# Varying a minibinder against a ComF family protein

The starting design is a 94-residue minibinder that lays its first and third helices against a ComF family protein from Chloroflexota.

Target sequence: MVTAGLCARCRTAPLQIDRICSVVYFEGALRKAMHWLKYRGRTALADPLGGLMAEYWAQHPMQFDVIVPVPLHADRLRKRGYNQAALLARQMARRVGLMEEEQTLVRQRSTSRQVDLNAKQRKQNVRDAFHCSGDGLAGKQILLIDDVCTTGATLEACAIALLAGGARNVQALTLARAR

Starting design: SDDLTEEERKEIRKFLLEILKDTRKEIKEIAKKYGKVDKKLIKKYKKEFKKKRKNFLKNIKKEGPIDDLVAEIGRIIAFKIRFLREIEEKAAKQ

Helix 1 covers the target's Ala29, Lys32 and Trp36 and forms salt bridges with its Arg40 and Arg42. Helix 3 runs along the target's Ala44, Pro48, Leu52 and Glu55. All structures and binding effects here are computed, and none has been tested experimentally.

Each design mutates the baseline, the best binder so far.

## 1. Positions 70, 81 and 89

What follows from mutating valine 70 to glutamate, isoleucine 81 to valine and glutamate 89 to valine? Val70 sits against the target's Arg42, Ala44 and Leu45, and Ile81 against its Val24 and Leu52. Glu89 has no stable partner.

The design underperforms the start in silico. Glu70 retains only target Arg42, Val81 keeps its partners, and Val89 stays free. A charge probably suits the greasy patch under position 70 poorly.

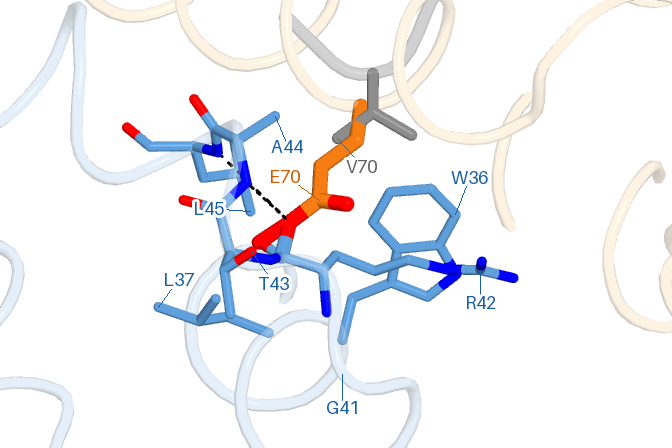
Valine 70 (gray) to glutamate (orange), with target residues including Arg42, Ala44 and Leu45 in blue. Here and below, any dashes link polar atoms that lie close in one sampled model; the text counts only contacts that most of the models share.

## 2. Positions 67 and 81

Binder Asp67 rests on target Ala44, and Ile81 on target Val24 and Leu52. How do aspartate 67 to asparagine and isoleucine 81 to serine fare?

In silico, the pair underperforms by a wide margin. Asn67 only grazes target Ala44, and Ser81 target Val24. Serine is likely too small and polar for this hydrophobic site.

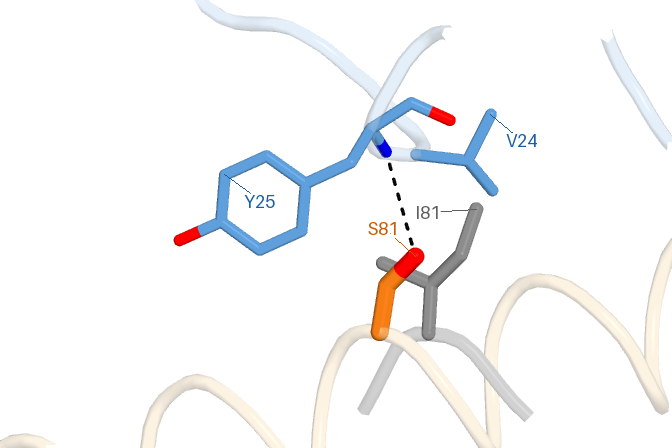
Isoleucine 81 to serine, overlaid near target Val24 and Tyr25.

## 3. Positions 29 and 85

What comes of glutamate 29 to methionine and arginine 85 to leucine? Binder Glu29 makes no lasting contact, and Arg85 brushes target Glu55 and Gln59.

This design outperforms the start in silico and becomes the baseline. Leu85 settles on target Val2 and Thr3, Met29 skims target Met1, and Ile81 gains target Leu30. Added nonpolar packing may be the reason.

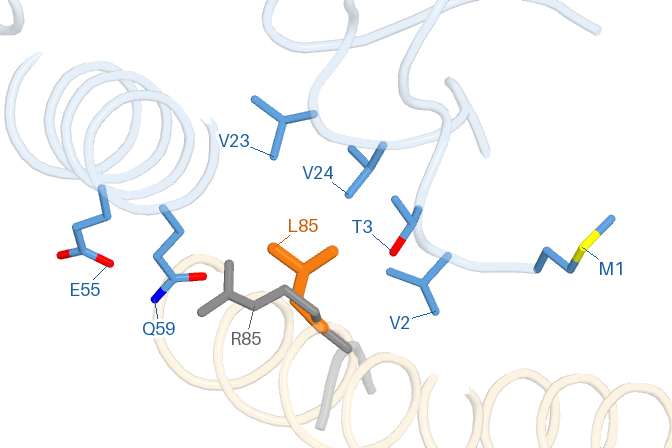
Arginine 85 to leucine, with target Val2, Thr3, Glu55 and Gln59.

## 4. Positions 29, 66 and 74

Binder Met29 skims target Met1, Ile66 leans on target Arg42, and Gly74 just reaches target Leu45 and Pro48. What about methionine 29 to threonine, isoleucine 66 to proline and glycine 74 to methionine?

The combination underperforms heavily in silico. No reliable pose emerges, so contacts cannot explain it. Proline might distort helix 3, or methionine might crowd the interface.

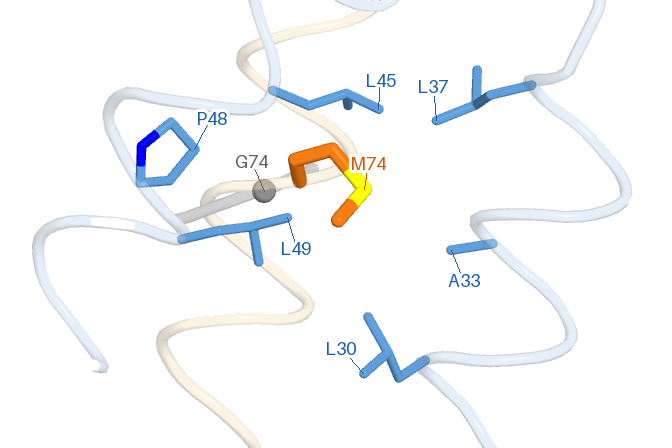
Glycine 74 to methionine, with target Leu45, Pro48 and Leu49.

## 5. Positions 11 and 78

How does the binder respond to glutamate 11 to lysine and alanine 78 to leucine? Glu11 hydrogen-bonds to target Trp36 and pairs with target Arg40, while Ala78 lies against target Leu52.

It greatly underperforms in silico, and its placement is uncertain. Plausibly, target Arg40 repels the lysine, or leucine needs more room than alanine leaves.

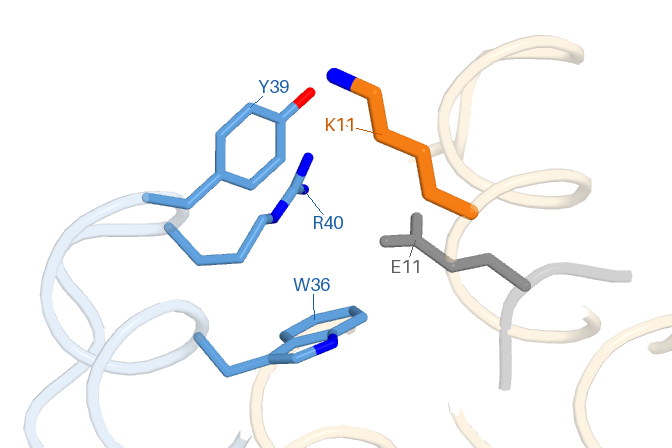
Glutamate 11 to lysine, with target Trp36, Tyr39 and Arg40.

## 6. Positions 15, 71 and 88

Binder Phe15 covers target Ala29, Lys32, Ala33 and Trp36. Ala71 grazes target Ala44 and Pro48, and Glu88 hydrogen-bonds to target Thr3. What results from phenylalanine 15 to glutamate, alanine 71 to lysine and glutamate 88 to glutamine?

The design outperforms the baseline in silico, and all three mutations carry forward. In a shifted pose, Glu15 hydrogen-bonds to target Trp36 and takes over the salt bridge to target Arg40 from Glu11. Lys71 pairs with target Asp47, while Gln88 is unengaged. Binder Leu16 and Ile19 now reach Trp36. These gains apparently outweigh the lost contacts, including Glu8's bridge to target Arg42.

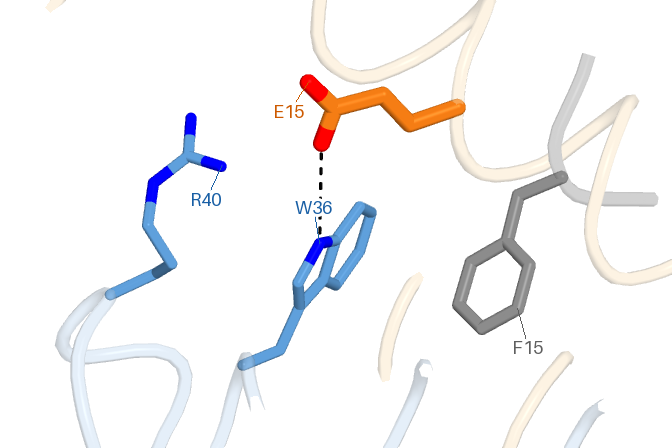
Phenylalanine 15 to glutamate, overlaid near target Trp36 and Arg40.

## 7. Positions 15, 77 and 92

What happens with glutamate 15 to phenylalanine, isoleucine 77 to valine and alanine 92 to lysine? Glu15 holds target Trp36 and Arg40, Ile77 meets target Ala29 and Leu30, and Ala92 has no regular partner.

The result underperforms in silico. Phe15 returns to target Ala29 and Lys32, and the pose shifts, drawing Leu16 and Ile19 off target Trp36. Val77 keeps only target Leu30, and Lys92 stays free. Losses on either helix could be responsible.

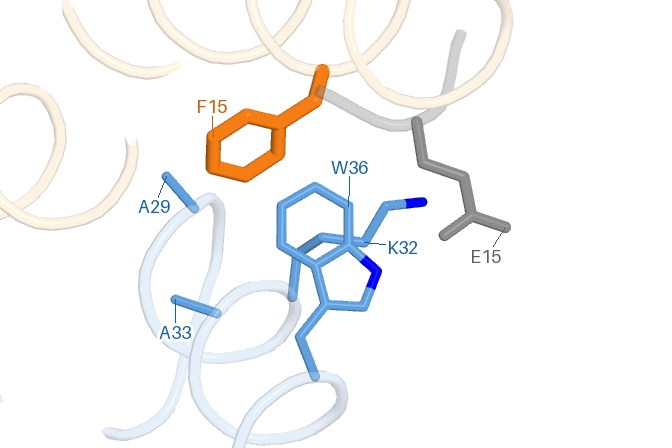
Glutamate 15 to phenylalanine, overlaid near target Ala29, Lys32 and Trp36.

## 8. Positions 15, 71 and 75

Binder Glu15 and Lys71 pair with target Arg40 and Asp47, and Arg75 lies on target Pro48. Where do glutamate 15 to phenylalanine, lysine 71 to alanine and arginine 75 to histidine lead?

They underperform sharply in silico. The pose moves and both salt bridges vanish. His75 still covers target Pro48, so the other mutations seem likelier causes.

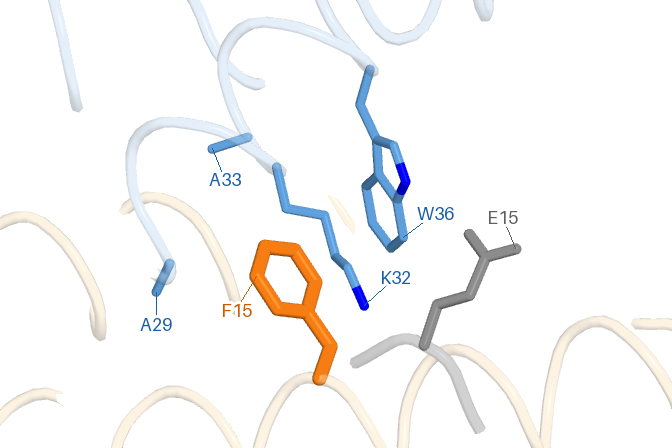
Glutamate 15 to phenylalanine, superimposed beside target Lys32, Ala33 and Trp36.

## 9. Positions 15 and 88

What if glutamate 15 to phenylalanine comes with glutamine 88 to glutamate? Glu15 engages target Trp36 and Arg40, whereas Gln88 touches nothing consistently.

This pair underperforms in silico. Glu88 also finds no partner, while Leu16 and Ile19 again leave target Trp36. That points to position 15, even though binder Glu8 and Glu11 recover their salt bridges.

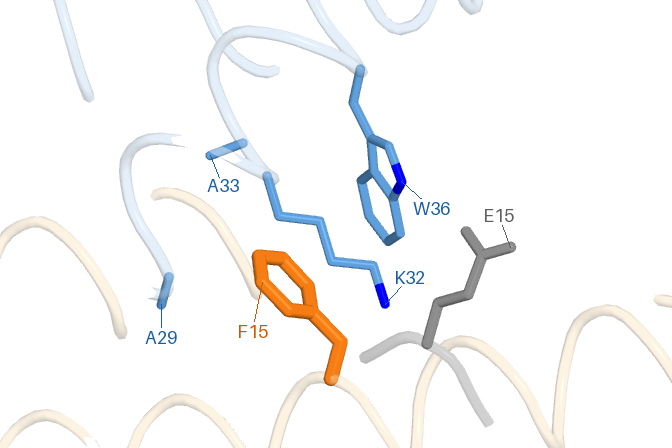
Glutamate 15 to phenylalanine, overlaid beside target Ala29, Ala33 and Trp36.

## 10. Positions 18, 85 and 89

Binder Glu18 lightly touches the target's Lys32, Leu85 its Val23 and Tyr56, and Glu89 its Gln59. How do glutamate 18 to tyrosine, leucine 85 to valine and glutamate 89 to tryptophan compare?

In silico, they underperform the baseline. Tyr18 has no stable contact, Val85 rests on target Met1, and Trp89 merely brushes it. The new rings seem to find little surface to bury.

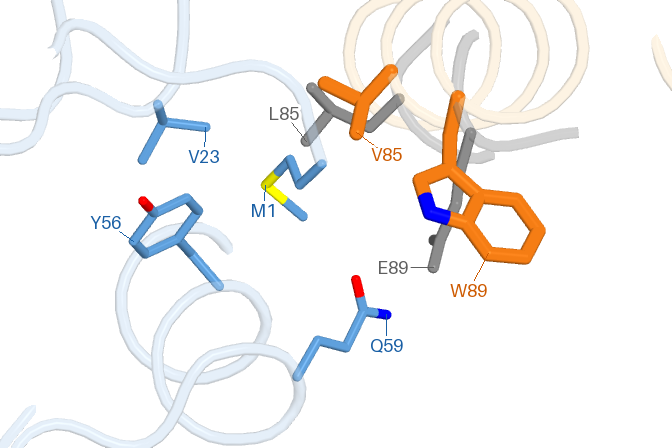
Leucine 85 to valine and glutamate 89 to tryptophan, with target Met1, Val23, Tyr56 and Gln59.

## 11. Positions 26, 67 and 92

What is the effect of glutamate 26 to phenylalanine, aspartate 67 to leucine and alanine 92 to leucine? Glu26 hydrogen-bonds to the backbone of target Ala29, Asp67 sits on target Ala44, and Ala92 is free.

The design underperforms in silico. The new ring meets the target's Phe26 and Ala29, Leu67 hardly reaches target Ala44, and Ile77 trades target Ala29 and Leu30 for Ala33. The new contacts may not repay those lost.

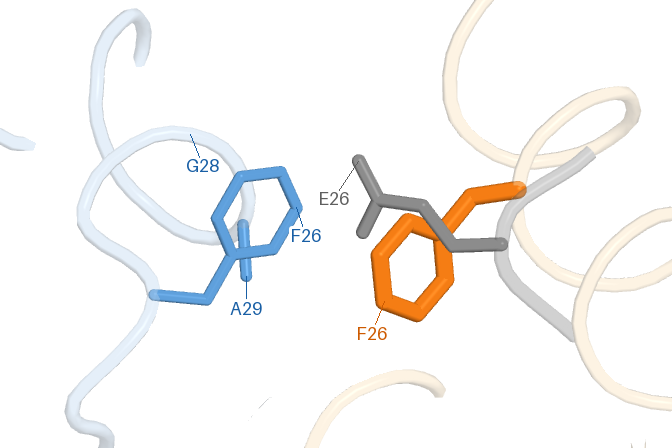
Glutamate 26 to phenylalanine, with the target's Phe26, Gly28 and Ala29.

## 12. Positions 15 and 71

Binder Glu15 bridges to target Arg40, and Lys71 to target Asp47. What do glutamate 15 to phenylalanine and lysine 71 to alanine do by themselves?

Together they underperform severely in silico. The pose shifts, both bridges disappear, and Ala71 only skims target Ala44 and Pro48. Designs 7 and 9 carry Phe15 but keep Lys71 and lose less, suggesting that the lysine makes its own contribution.

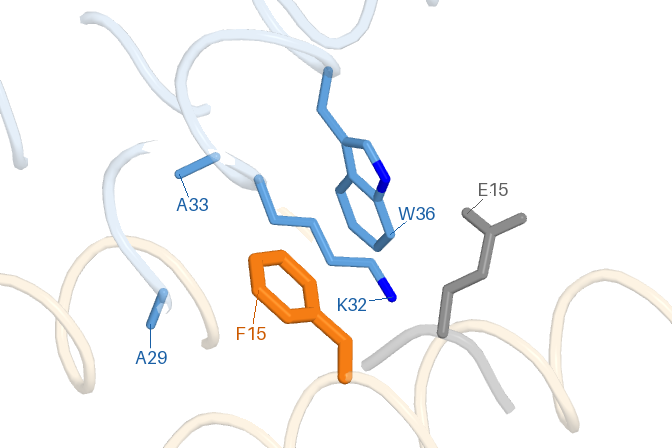
Glutamate 15 to phenylalanine, superimposed near target Ala29, Lys32, Ala33 and Trp36.

## 13. Positions 15, 75 and 82

How about glutamate 15 to isoleucine, arginine 75 to glutamate and arginine 82 to histidine? Glu15 holds target Trp36 and Arg40, Arg75 covers target Pro48, and Arg82 pairs with target Glu55.

This set underperforms in silico. The binder shifts, leaving Ile15 on target Lys32 and His82 scarcely touching target Leu52 and Glu55. Glu75 stays on target Pro48, so the lost polar pairings at 15 and 82 probably matter more.

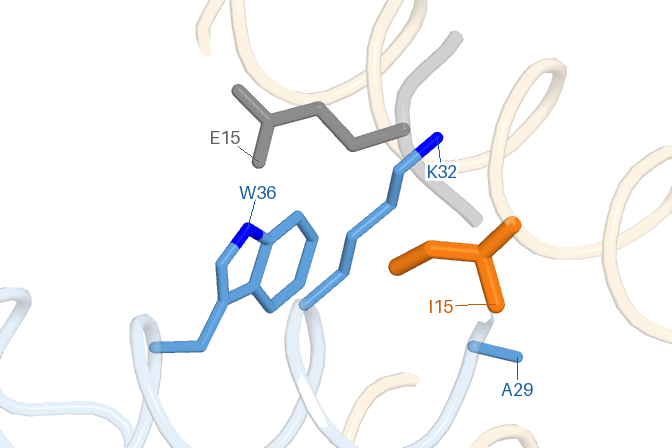
Glutamate 15 to isoleucine, overlaid near target Ala29, Lys32 and Trp36.

## 14. Positions 15, 19 and 26

Binder Glu15 engages the target's Trp36 and Arg40, Ile19 its Lys32 and Trp36, and Glu26 its Ala29 backbone. What follows glutamate 15 to tyrosine, isoleucine 19 to valine and glutamate 26 to valine?

By a large margin, the design underperforms in silico. Tyr15 and Val19 move to target Ala29, where the tyrosine hydrogen-bonds to the backbone, and Val26 loses touch. That bond likely cannot replace helix 1's hold around target Trp36.

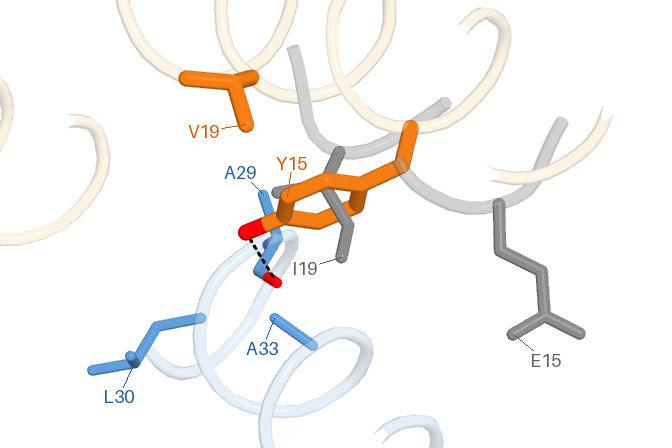
Glutamate 15 to tyrosine and isoleucine 19 to valine, overlaid near target Ala29, Leu30 and Ala33.

## 15. Positions 15, 26 and 75

What comes of glutamate 15 to glutamine, glutamate 26 to asparagine and arginine 75 to leucine? Glu15 contacts the target's Trp36 and Arg40, Glu26 its Ala29 backbone, and Arg75 its Pro48.

The variant underperforms in silico. Gln15 preserves the hydrogen bond to target Trp36 but cannot form the salt bridge. Asn26 only grazes target Glu27, and Leu75 remains on target Pro48. The missing charge at 15 or backbone bond at 26 may account for the decline.

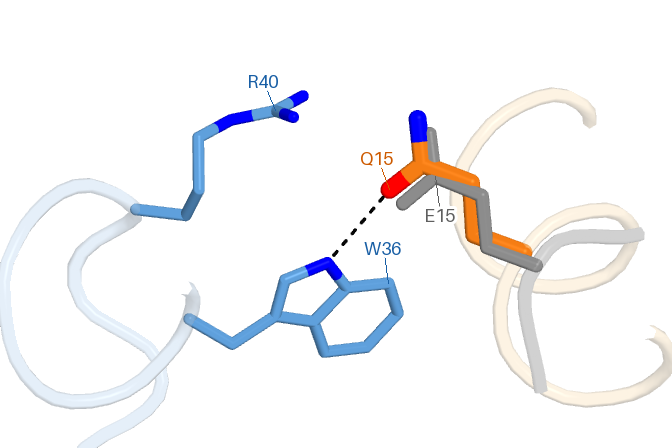
Glutamate 15 to glutamine, with target Trp36 and Arg40.

## 16. Positions 22, 77 and 92

Binder Asp22 touches target Ala29 and pairs with target Lys32, Ile77 meets target Ala29 and Leu30, and Ala92 is unengaged. How do aspartate 22 to threonine, isoleucine 77 to phenylalanine and alanine 92 to leucine fare?

They greatly underperform in silico. Thr22 lies on target Gly28 and Ala29 without the salt bridge, and Leu92 stays free. Phe77 adds target Leu49, but Glu15 loses its hydrogen bond to target Trp36. The lost charge may hurt, and the larger ring may unsettle the fit.

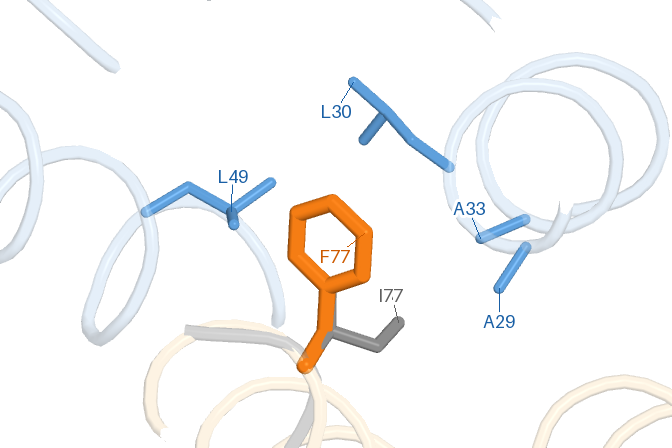
Isoleucine 77 to phenylalanine, with target Ala29, Leu30, Ala33 and Leu49.

## What the predictions favor

Design 6 is the best overall and far outperforms the start in silico, with a confidently predicted interface. It carries Glu15, Met29, Lys71, Leu85 and Gln88.

Final sequence: SDDLTEEERKEIRKELLEILKDTRKEIKMIAKKYGKVDKKLIKKYKKEFKKKRKNFLKNIKKEGPIDDLVKEIGRIIAFKIRFLLEIQEKAAKQ

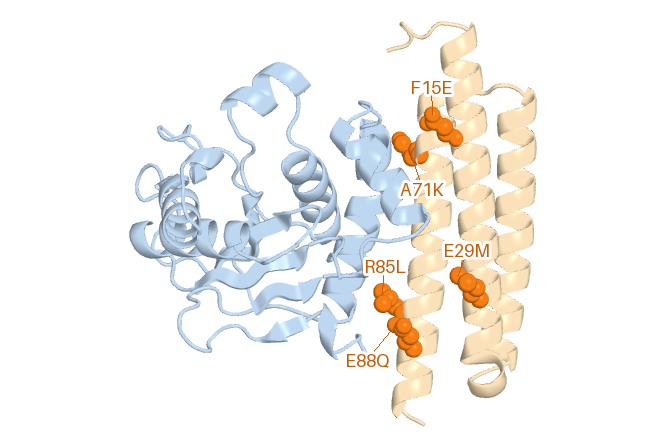
The final complex, with the target pale blue, the binder pale orange and side chains that differ from the start as orange spheres.

Because mutations come in groups, individual roles are inferences. On helix 1, the predictions favor glutamate at 15 for target Trp36 and Arg40, with aliphatic side chains at 12, 16 and 19 around that tryptophan. Acidic residues at 22 and 26 suit the target's Lys32 and Ala29 backbone.

On helix 3, they favor positive charges at 71 and 82, facing target Asp47 and Glu55. Modest hydrophobic side chains at 70, 77, 78 and 81 cover the target's Leu45, Leu30, Leu52 and Val24.

The models argue against removing these salt bridges, placing polar residues at 70 or 81, and adding bulk at 77. More tentatively, they disfavor large side chains at 74 or 78, lysine at 11 and proline at 66.